# Redesigning a nanobody against a nuclear transport factor 2 family protein

The target is a nuclear transport factor 2 family protein from Bacteroidales.

Target sequence: MQEIQDKMALRELVDHFSNLSDEKKVAEQMELFTDDAEVVSISGEQVFTSKGKKEIGDAFRNFLALFHTVYHINGQHTATINGDTATGIYYCQVVLIGNQDGKNIGNFSGVRYNDEYVKTDGKWFIKKRTSHFMYTDIREVK

Starting nanobody, numbered sequentially along the chain: QVQLVESGGGLVQAGGSLRLSCAASGSTLAIGIVGWYRQAPGKQRELVAAIFPGDGTYYADSVKGRFTLSRDNAKNTVYLQMNSLKPEDTAVYYCNVRGGGEYWGQGTQVTVSS

Folding the sequences together gives this model.
């Protein structure tokens, strides 16, 4: 059943992406995008857009370097498959902890992703990802 | 080359207010963590407040409820509004940004008289 296999592959894709983020393996994360991919991050009124693997990679590298601990827990993921294209919505709880002059400051966010995927040579890739930061709570972590 | 310029310090009576500014050139503050630190004579520098990408904020307990961070992306500037100032707030206040490197401003003196 091809649709079931595609949905399982898309779930693995987004979980793998999060694992790579937690390990800061940005070069490997870029292999999960199409060459012309677009990433949009929305937080309140702020919108950040990166286009193409170089720009996306630079943005990810700079952002993740701010934190010594990156921790994603992915939640529900629903995908709609149409041949070699698909769309998906999934949720993530993310914790980002950095050191600010000897204090561990934690950034706790709920994020909803809207993804567009394409399948090329039997493998799924992210063509566009829009990240909606639904809430953010900042506190010191012991 | 990134440069940070603090302004807005000065002498104020206890109970008064000041607004500090941290203006950046050579890089945008919107994608970094911008922190305000202070150092009083004979004391260690301490983190006072920080603003994160996406505008989440952190405040030290000693200033919570009295100090407020904000960001003006059009001016590439972060502000620290300091209300209900106390003599113990007297210090040199420094702006720091982390993101694509770590950068510090020169500091601005805040003196609160009793």
């Amino acid at each position: 059943m091809q649709e079931i296999q595609d949905k399982m592959a898309l779930r693995e894709l987004v979980d793998h992406f999060s694992n790579l983020s937690d390990e800061k393996k940005v070069a490997e994360q870029m292999e999960l995008f199409t060459d012309d991919a677009e990433v949009v991050s929305i937080s309140g009124e702020q919108v950040f857009t990166s286009k193409g693997k170089k720009e996306i990679g630079d943005a990810f590298r700079n952002f993740l370097a701010l934190f010594h601990t990156v921790y994603h827990i992915n939640g529900q993921h629903t995908a709609t498959i149409n041949g070699d294209t698909a769309t998906g919505i999934y949720y993530c709880q993310v914790v980002l902890i950095g050191n600010q002059d000897g204090k561990n400051i934690g950034n706790f966010s709920g994020v909803r992703y809207n993804d567009e995927y394409v399948k090329t040579d039997g493998k799924w890739f992210i063509k566009k990802r829009t990240s909606h930061f639904m809430y953010t709570d900042i506190r010191e972590v012991k | 080359q990134v440069q940070l310029v603090e302004s807005g310090g000065g002498l104020v009576q206890a109970g008064g207010s000041l607004r500090l500014s941290c203006a950046a050139s050579g890089s945008t503050l919107a994608i970094g963590i911008v922190g305000w630190y202070r150092q009083a004579p004979g004391k260690q520098r301490e983190l006072v407040a920080a603003i994160f990408p996406g505008d989440g904020t952190y405040y030290a307990d000693s200033v919570k409820g009295r100090f407020t961070l904000s960001r003006d992306n059009a001016k590439n500037t972060v502000y620290l509004q300091m209300n209900s100032l106390k003599p113990e707030d007297t210090a040199v206040y420094y702006c720091n940004v982390r993101g694509g490197g770590e950068y510090w401003g020169q500091g601005t003196q805040v003196t609160v008289s009793s």

Every structure and outcome here comes from a prediction model, and no binding has been measured.

## Round 1: G99N

What does asparagine do in place of a CDR3 glycine? G99N ranks higher and becomes the parent. The binder's Gly99 only grazes target Leu66, and Asn99 has no consistent partner, so contacts don't explain the gain.

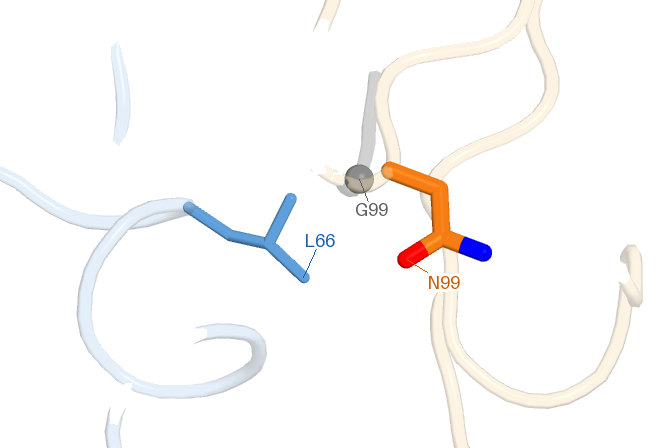
G99N near target Leu66, with the old side chain gray, the new one orange and target residues blue. Dashes in these pictures mark polar contacts in a single prediction; the text follows the consensus of the predictions, so the two can differ.

## Round 2: I31F/G54A/R98I

How do three hydrophobic substitutions fare together? The rank is about the same, and the parent stays. Phe31 rests on target Phe48, as isoleucine did. Ala54 keeps a backbone hydrogen bond to target Ser43, loses one to Gln46 and reaches Phe133. Ile98 trades arginine's hydrogen bonds with target Asn99 and Gln100 for contact with Leu66. Gains and losses may cancel.

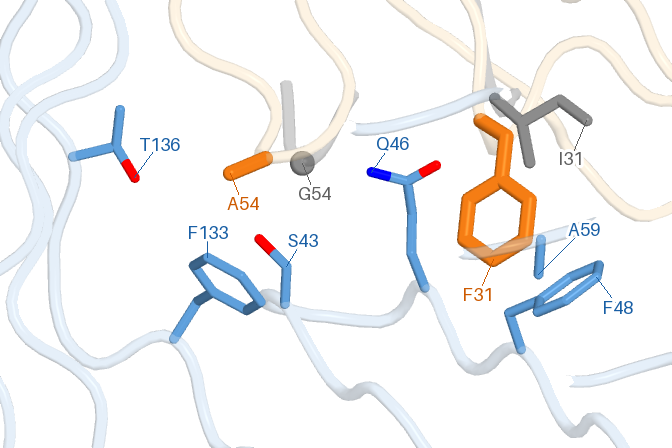
G54A and I31F with target Ser43, Gln46, Phe48 and Phe133.

## Round 3: Y58I

Can isoleucine replace a CDR2 tyrosine? The calculation strongly disfavors Y58I, and it is dropped. Tyr58 lies against target Ile105, whereas the variant cannot be placed reliably on the target. A broad ring probably covers this surface better than a short, branched chain.

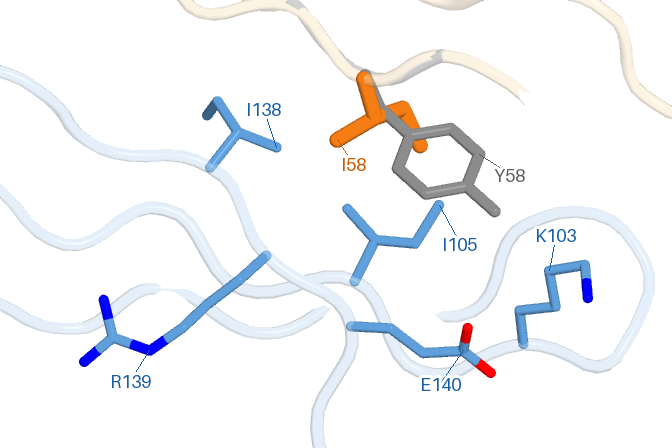
Y58I overlaid on the parent's pose, near target Lys103, Ile105 and Ile138.

## Round 4: G56T

What happens when CDR2's Gly56 gains a side chain? G56T ranks far lower and is discarded. The glycine skims target Thr136 and Ile138, and threonine leaves the binding pose uncertain. The loop may need glycine's small size or its backbone freedom.

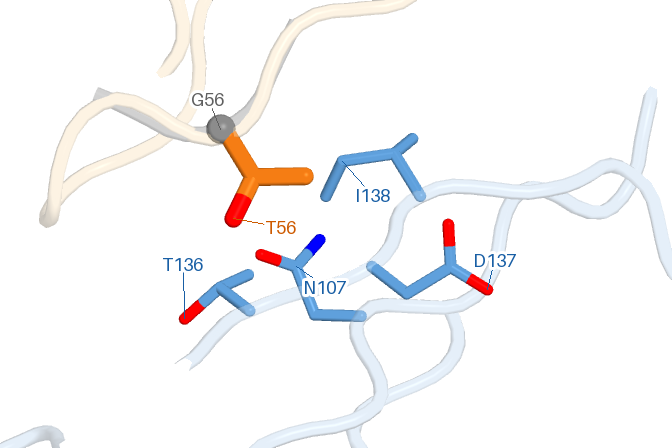
G56T overlaid on the parent's pose, near target Thr136 and Ile138.

## Round 5: I31L

Does it matter where a CDR1 side chain branches? I31L ranks higher and is carried forward. Both isomers touch target Phe48, so no new partner explains the result. Leucine, branching farther from the backbone, may simply fit that ring better.

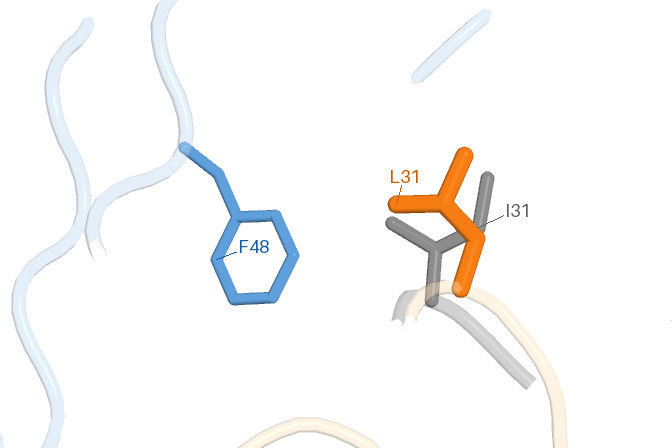
I31L beside target Phe48.

## Round 6: G54F

What about a ring at CDR2 position 54? The calculation favors G54F, making it the new parent. Gly54 offered backbone hydrogen bonds to target Ser43 and Gln46. Phe54 instead nestles among Ser41, Ser43, Phe48, Phe63 and Phe133, while the binder's Asp55 and Asn73 now hydrogen-bond to Gln46. Filling this aromatic pocket likely drives the gain.

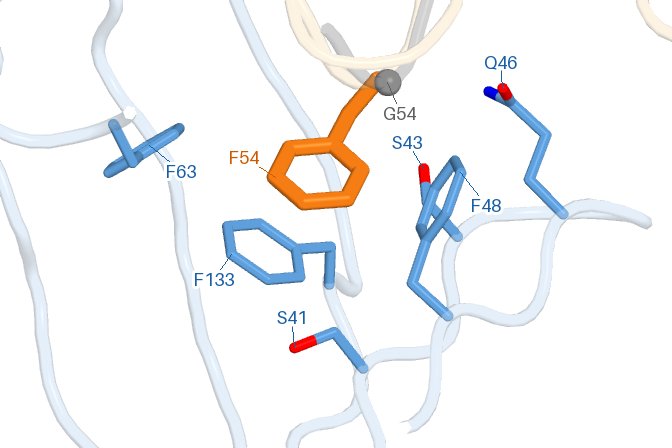
G54F among target Ser41, Ser43, Gln46, Phe48, Phe63 and Phe133.

## Round 7: Y58W

How does a larger ring do at position 58? Y58W ranks level with the parent, so tyrosine stays. Both residues contact target Lys103, Ile105 and Ile138. Together with Y58I, this suggests that an aromatic face matters and extra area adds little.

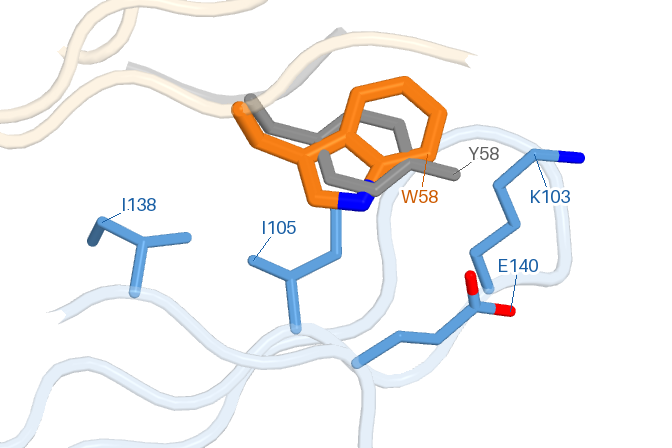
Y58W with target Lys103, Ile105 and Ile138.

## Round 8: F54L/D55Y/R98N

What comes of changing positions 54, 55 and 98 at once? The variant ranks far lower and is set aside. Leu54 keeps most of phenylalanine's neighbors. Tyr55 gives up aspartate's hydrogen bond to target Gln46 for a surface including Phe63, Leu96 and Phe133. Asn98 loses arginine's hydrogen bonds, and the binder's Leu47 lets go of target Asp101. Lost polar contacts may outweigh the new packing, but no single substitution can be blamed.

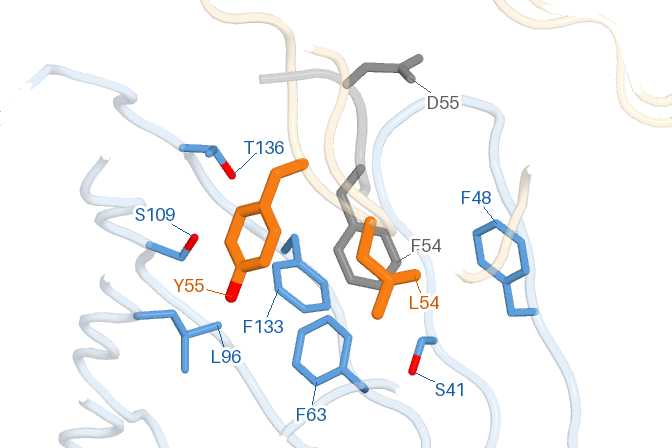
F54L and D55Y with target Phe48, Phe63, Leu96 and Phe133.

## Round 9: P53L

Can leucine do the job of CDR2's proline? P53L is strongly disfavored, and Pro53 remains. Either residue touches target Phe63 and Leu66, so contacts don't account for the drop. Proline's constrained backbone may hold the loop in shape.

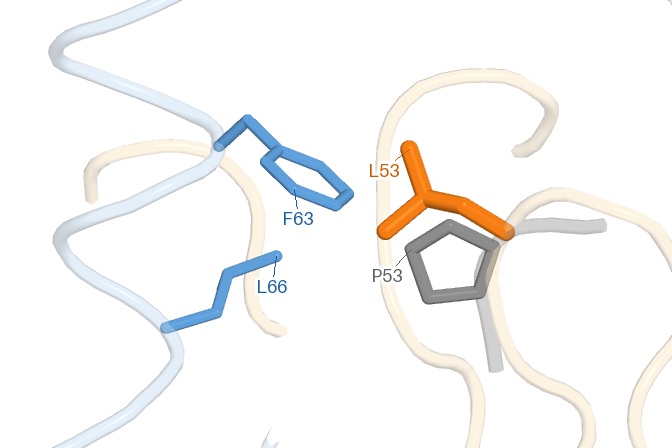
P53L against target Phe63 and Leu66.

## Round 10: F52Y

What does a hydroxyl on CDR2's Phe52 change? The rank hardly moves, and F52Y is not kept this round. Tyr52 retains target Ile105, Asn107 and Ile138, adds Phe67 and hydrogen-bonds to Gln100. That bond may only repay the cost of taking the hydroxyl out of water.

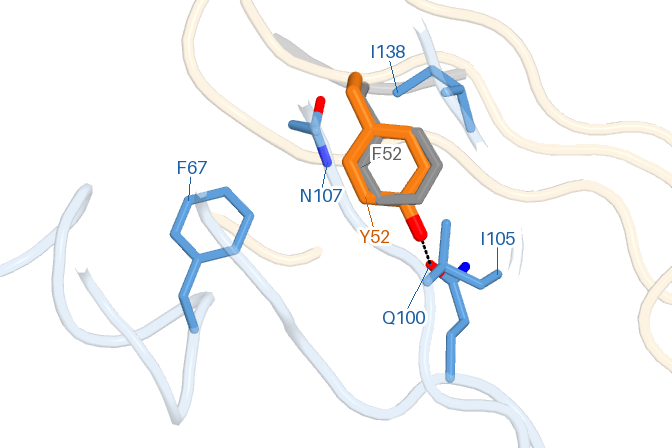
F52Y with target Phe67, Gln100, Ile105, Asn107 and Ile138.

## Round 11: D55N

Does the charge on the binder's Asp55 matter? The calculation shows no preference, so the parent stands. Asparagine hydrogen-bonds to target Gln46 just as aspartate does, and that neutral partner presumably needs no charge.

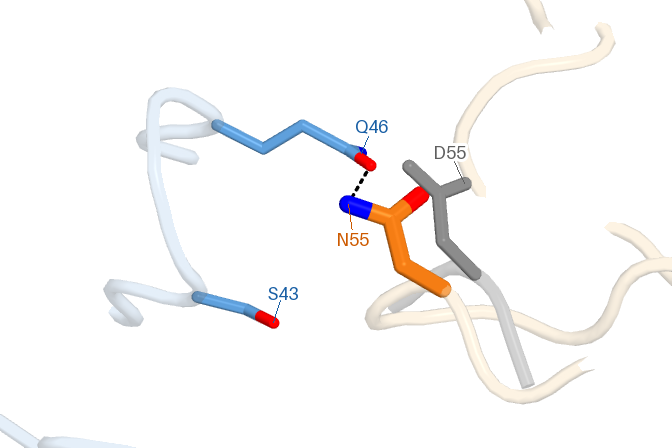
D55N near target Ser43 and Gln46.

## Round 12: R98H

Can histidine stand in for CDR3's arginine? R98H ranks lower and is left behind. Arg98 hydrogen-bonds to target Gln100 and the backbone of target Asn99, while the shorter histidine only brushes Leu66 and Gln100. It seems to lose those bonds without the replacement packing that isoleucine found in round 2.

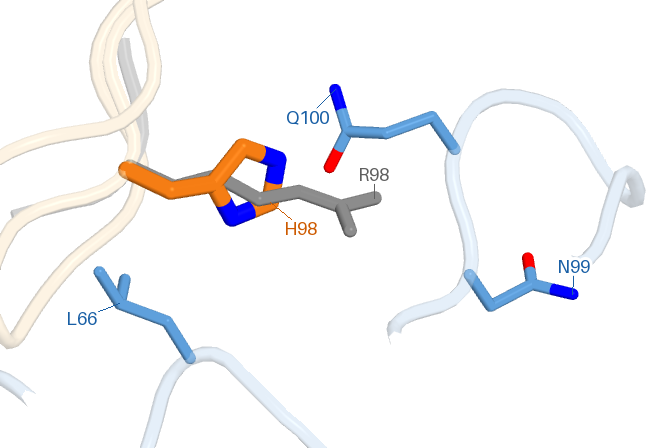
R98H near target Leu66, Asn99 and Gln100.

## Round 13: I33L/F52Y/N99Y

How does one substitution in each CDR play out? The combination ranks higher and takes over as parent. Leu33 keeps isoleucine's contact with target Leu66 and adds Gln100. Tyr52 again reaches target Phe67 and hydrogen-bonds to Gln100, which loses its bond to the binder's Arg98. Tyr99 settles against target Asn62, which asparagine only grazed. F52Y alone was neutral, so the other substitutions probably contribute, though neither is isolated.

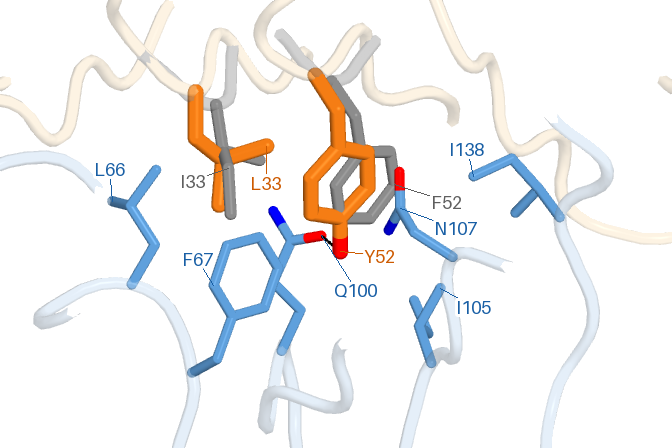
F52Y and I33L with target Leu66, Phe67, Gln100 and Ile105.

## Round 14: P53W

What does tryptophan do at position 53? The calculation strongly disfavors P53W, leaving proline in place. Pro53 sits against target Phe63 and Leu66. Trp53 enters the pocket lined by Phe48, Phe63 and Phe133, and the binder's Phe54 loses touch with target Ser41 and Ser43. The rings may compete, and the similar drop with leucine again suggests a structural role for proline.

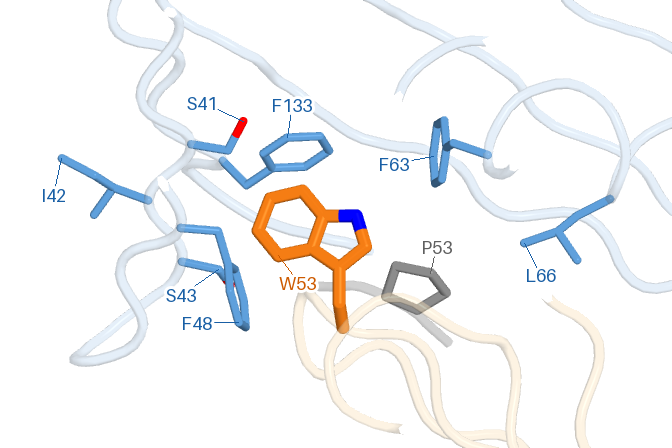
P53W among target Ser41, Ser43, Phe48, Phe63 and Phe133.

## Round 15: G100D

How is a negative charge received in CDR3? G100D ranks about even and is not adopted. Glycine and aspartate both make only glancing contact with target Asn62, so this position seems peripheral.

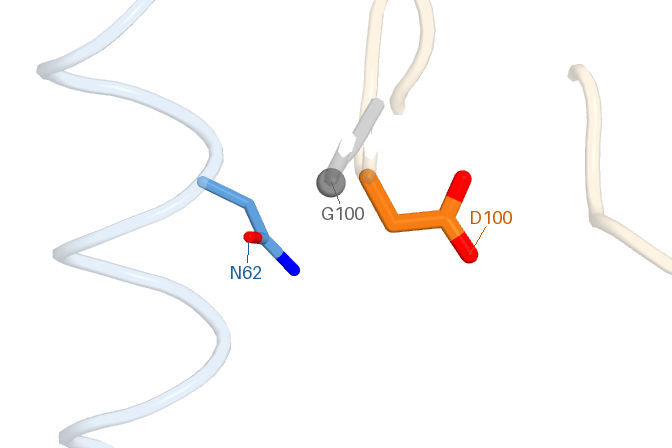
G100D near target Asn62.

## Round 16: D55N

What does D55N do in the current parent? Again the rank is essentially unchanged, and aspartate stays. This time Asn55 loses the hydrogen bond and merely skims target Gln46, suggesting that the bond contributes little.

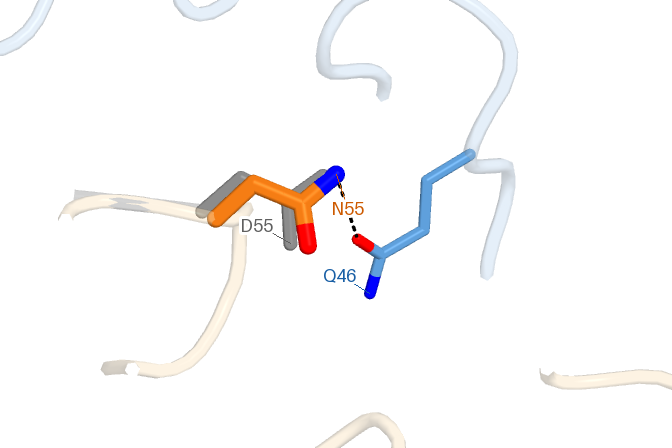
D55N beside target Gln46.

## Round 17: Y99T

Does the binder's position 99 need a ring? Y99T roughly ties with the parent, which is retained. Threonine loses tyrosine's contact with target Asn62, and the binder's Ala30 and Phe54 slip away from target Phe48. The ring therefore looks dispensable.

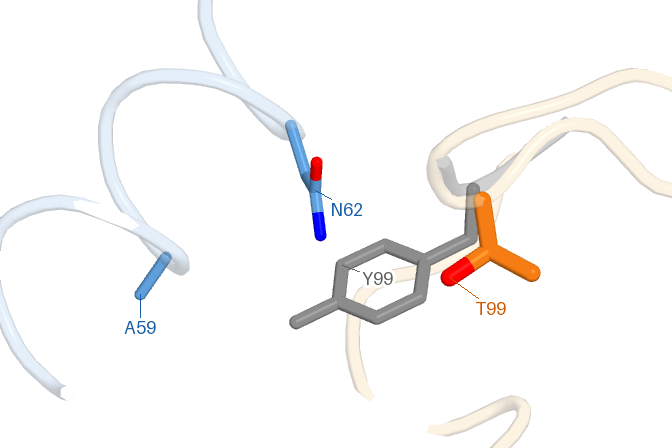
Y99T near target Ala59 and Asn62.

## Round 18: F54Y

What does a hydroxyl add to the binder's Phe54? F54Y is neither favored nor disfavored, so phenylalanine stays. Tyr54 fills the same pocket, gaining a hydrogen bond to target Ser41 while losing the backbone bond to Ser43. The exchange appears even.

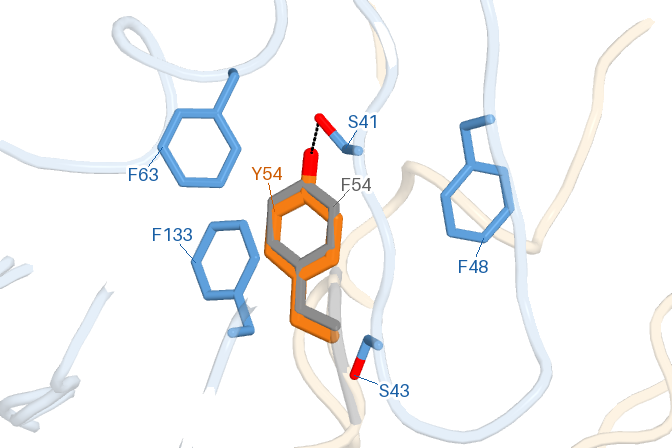
F54Y among target Ser41, Ser43, Phe48, Phe63 and Phe133.

## The resulting design

The best design is the round 13 parent, I31L/I33L/F52Y/G54F/G99Y relative to the start. It ranks far higher than the starting nanobody, and its interface is predicted with confidence.

Final sequence: QVQLVESGGGLVQAGGSLRLSCAASGSTLALGLVGWYRQAPGKQRELVAAIYPFDGTYYADSVKGRFTLSRDNAKNTVYLQMNSLKPEDTAVYYCNVRYGGEYWGQGTQVTVSS

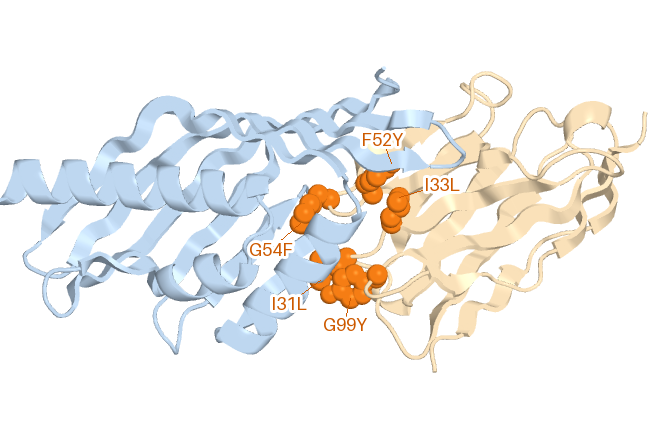
The final complex, with the target pale blue, the binder pale orange and side chains that differ from the start as orange spheres.

## What this target wants from a binder

The predictions favor an aromatic CDR2. Binder position 54 takes phenylalanine or tyrosine in the pocket formed by target Phe48, Phe63 and Phe133. Position 58 suits tyrosine or tryptophan over target Ile105 and Ile138, and position 52 accepts phenylalanine or tyrosine beside Ile105 and Asn107.

In CDR1, leucine is favored at position 31 against target Phe48. Leu33, against target Leu66 and Gln100, is supported only as part of a combination. In CDR3, Arg98 is worth keeping for its modelled hydrogen bond to the target's Asn99 backbone. Framework residues Tyr37 and Leu47 meet target Asp101, though neither was varied.

Binder positions 55, 99 and 100 allow some latitude, accepting asparagine, threonine and aspartate respectively. The calculation argues against replacing Pro53 with leucine or tryptophan, Gly56 with threonine, Tyr58 with isoleucine or Arg98 with histidine, and against the F54L/D55Y/R98N combination.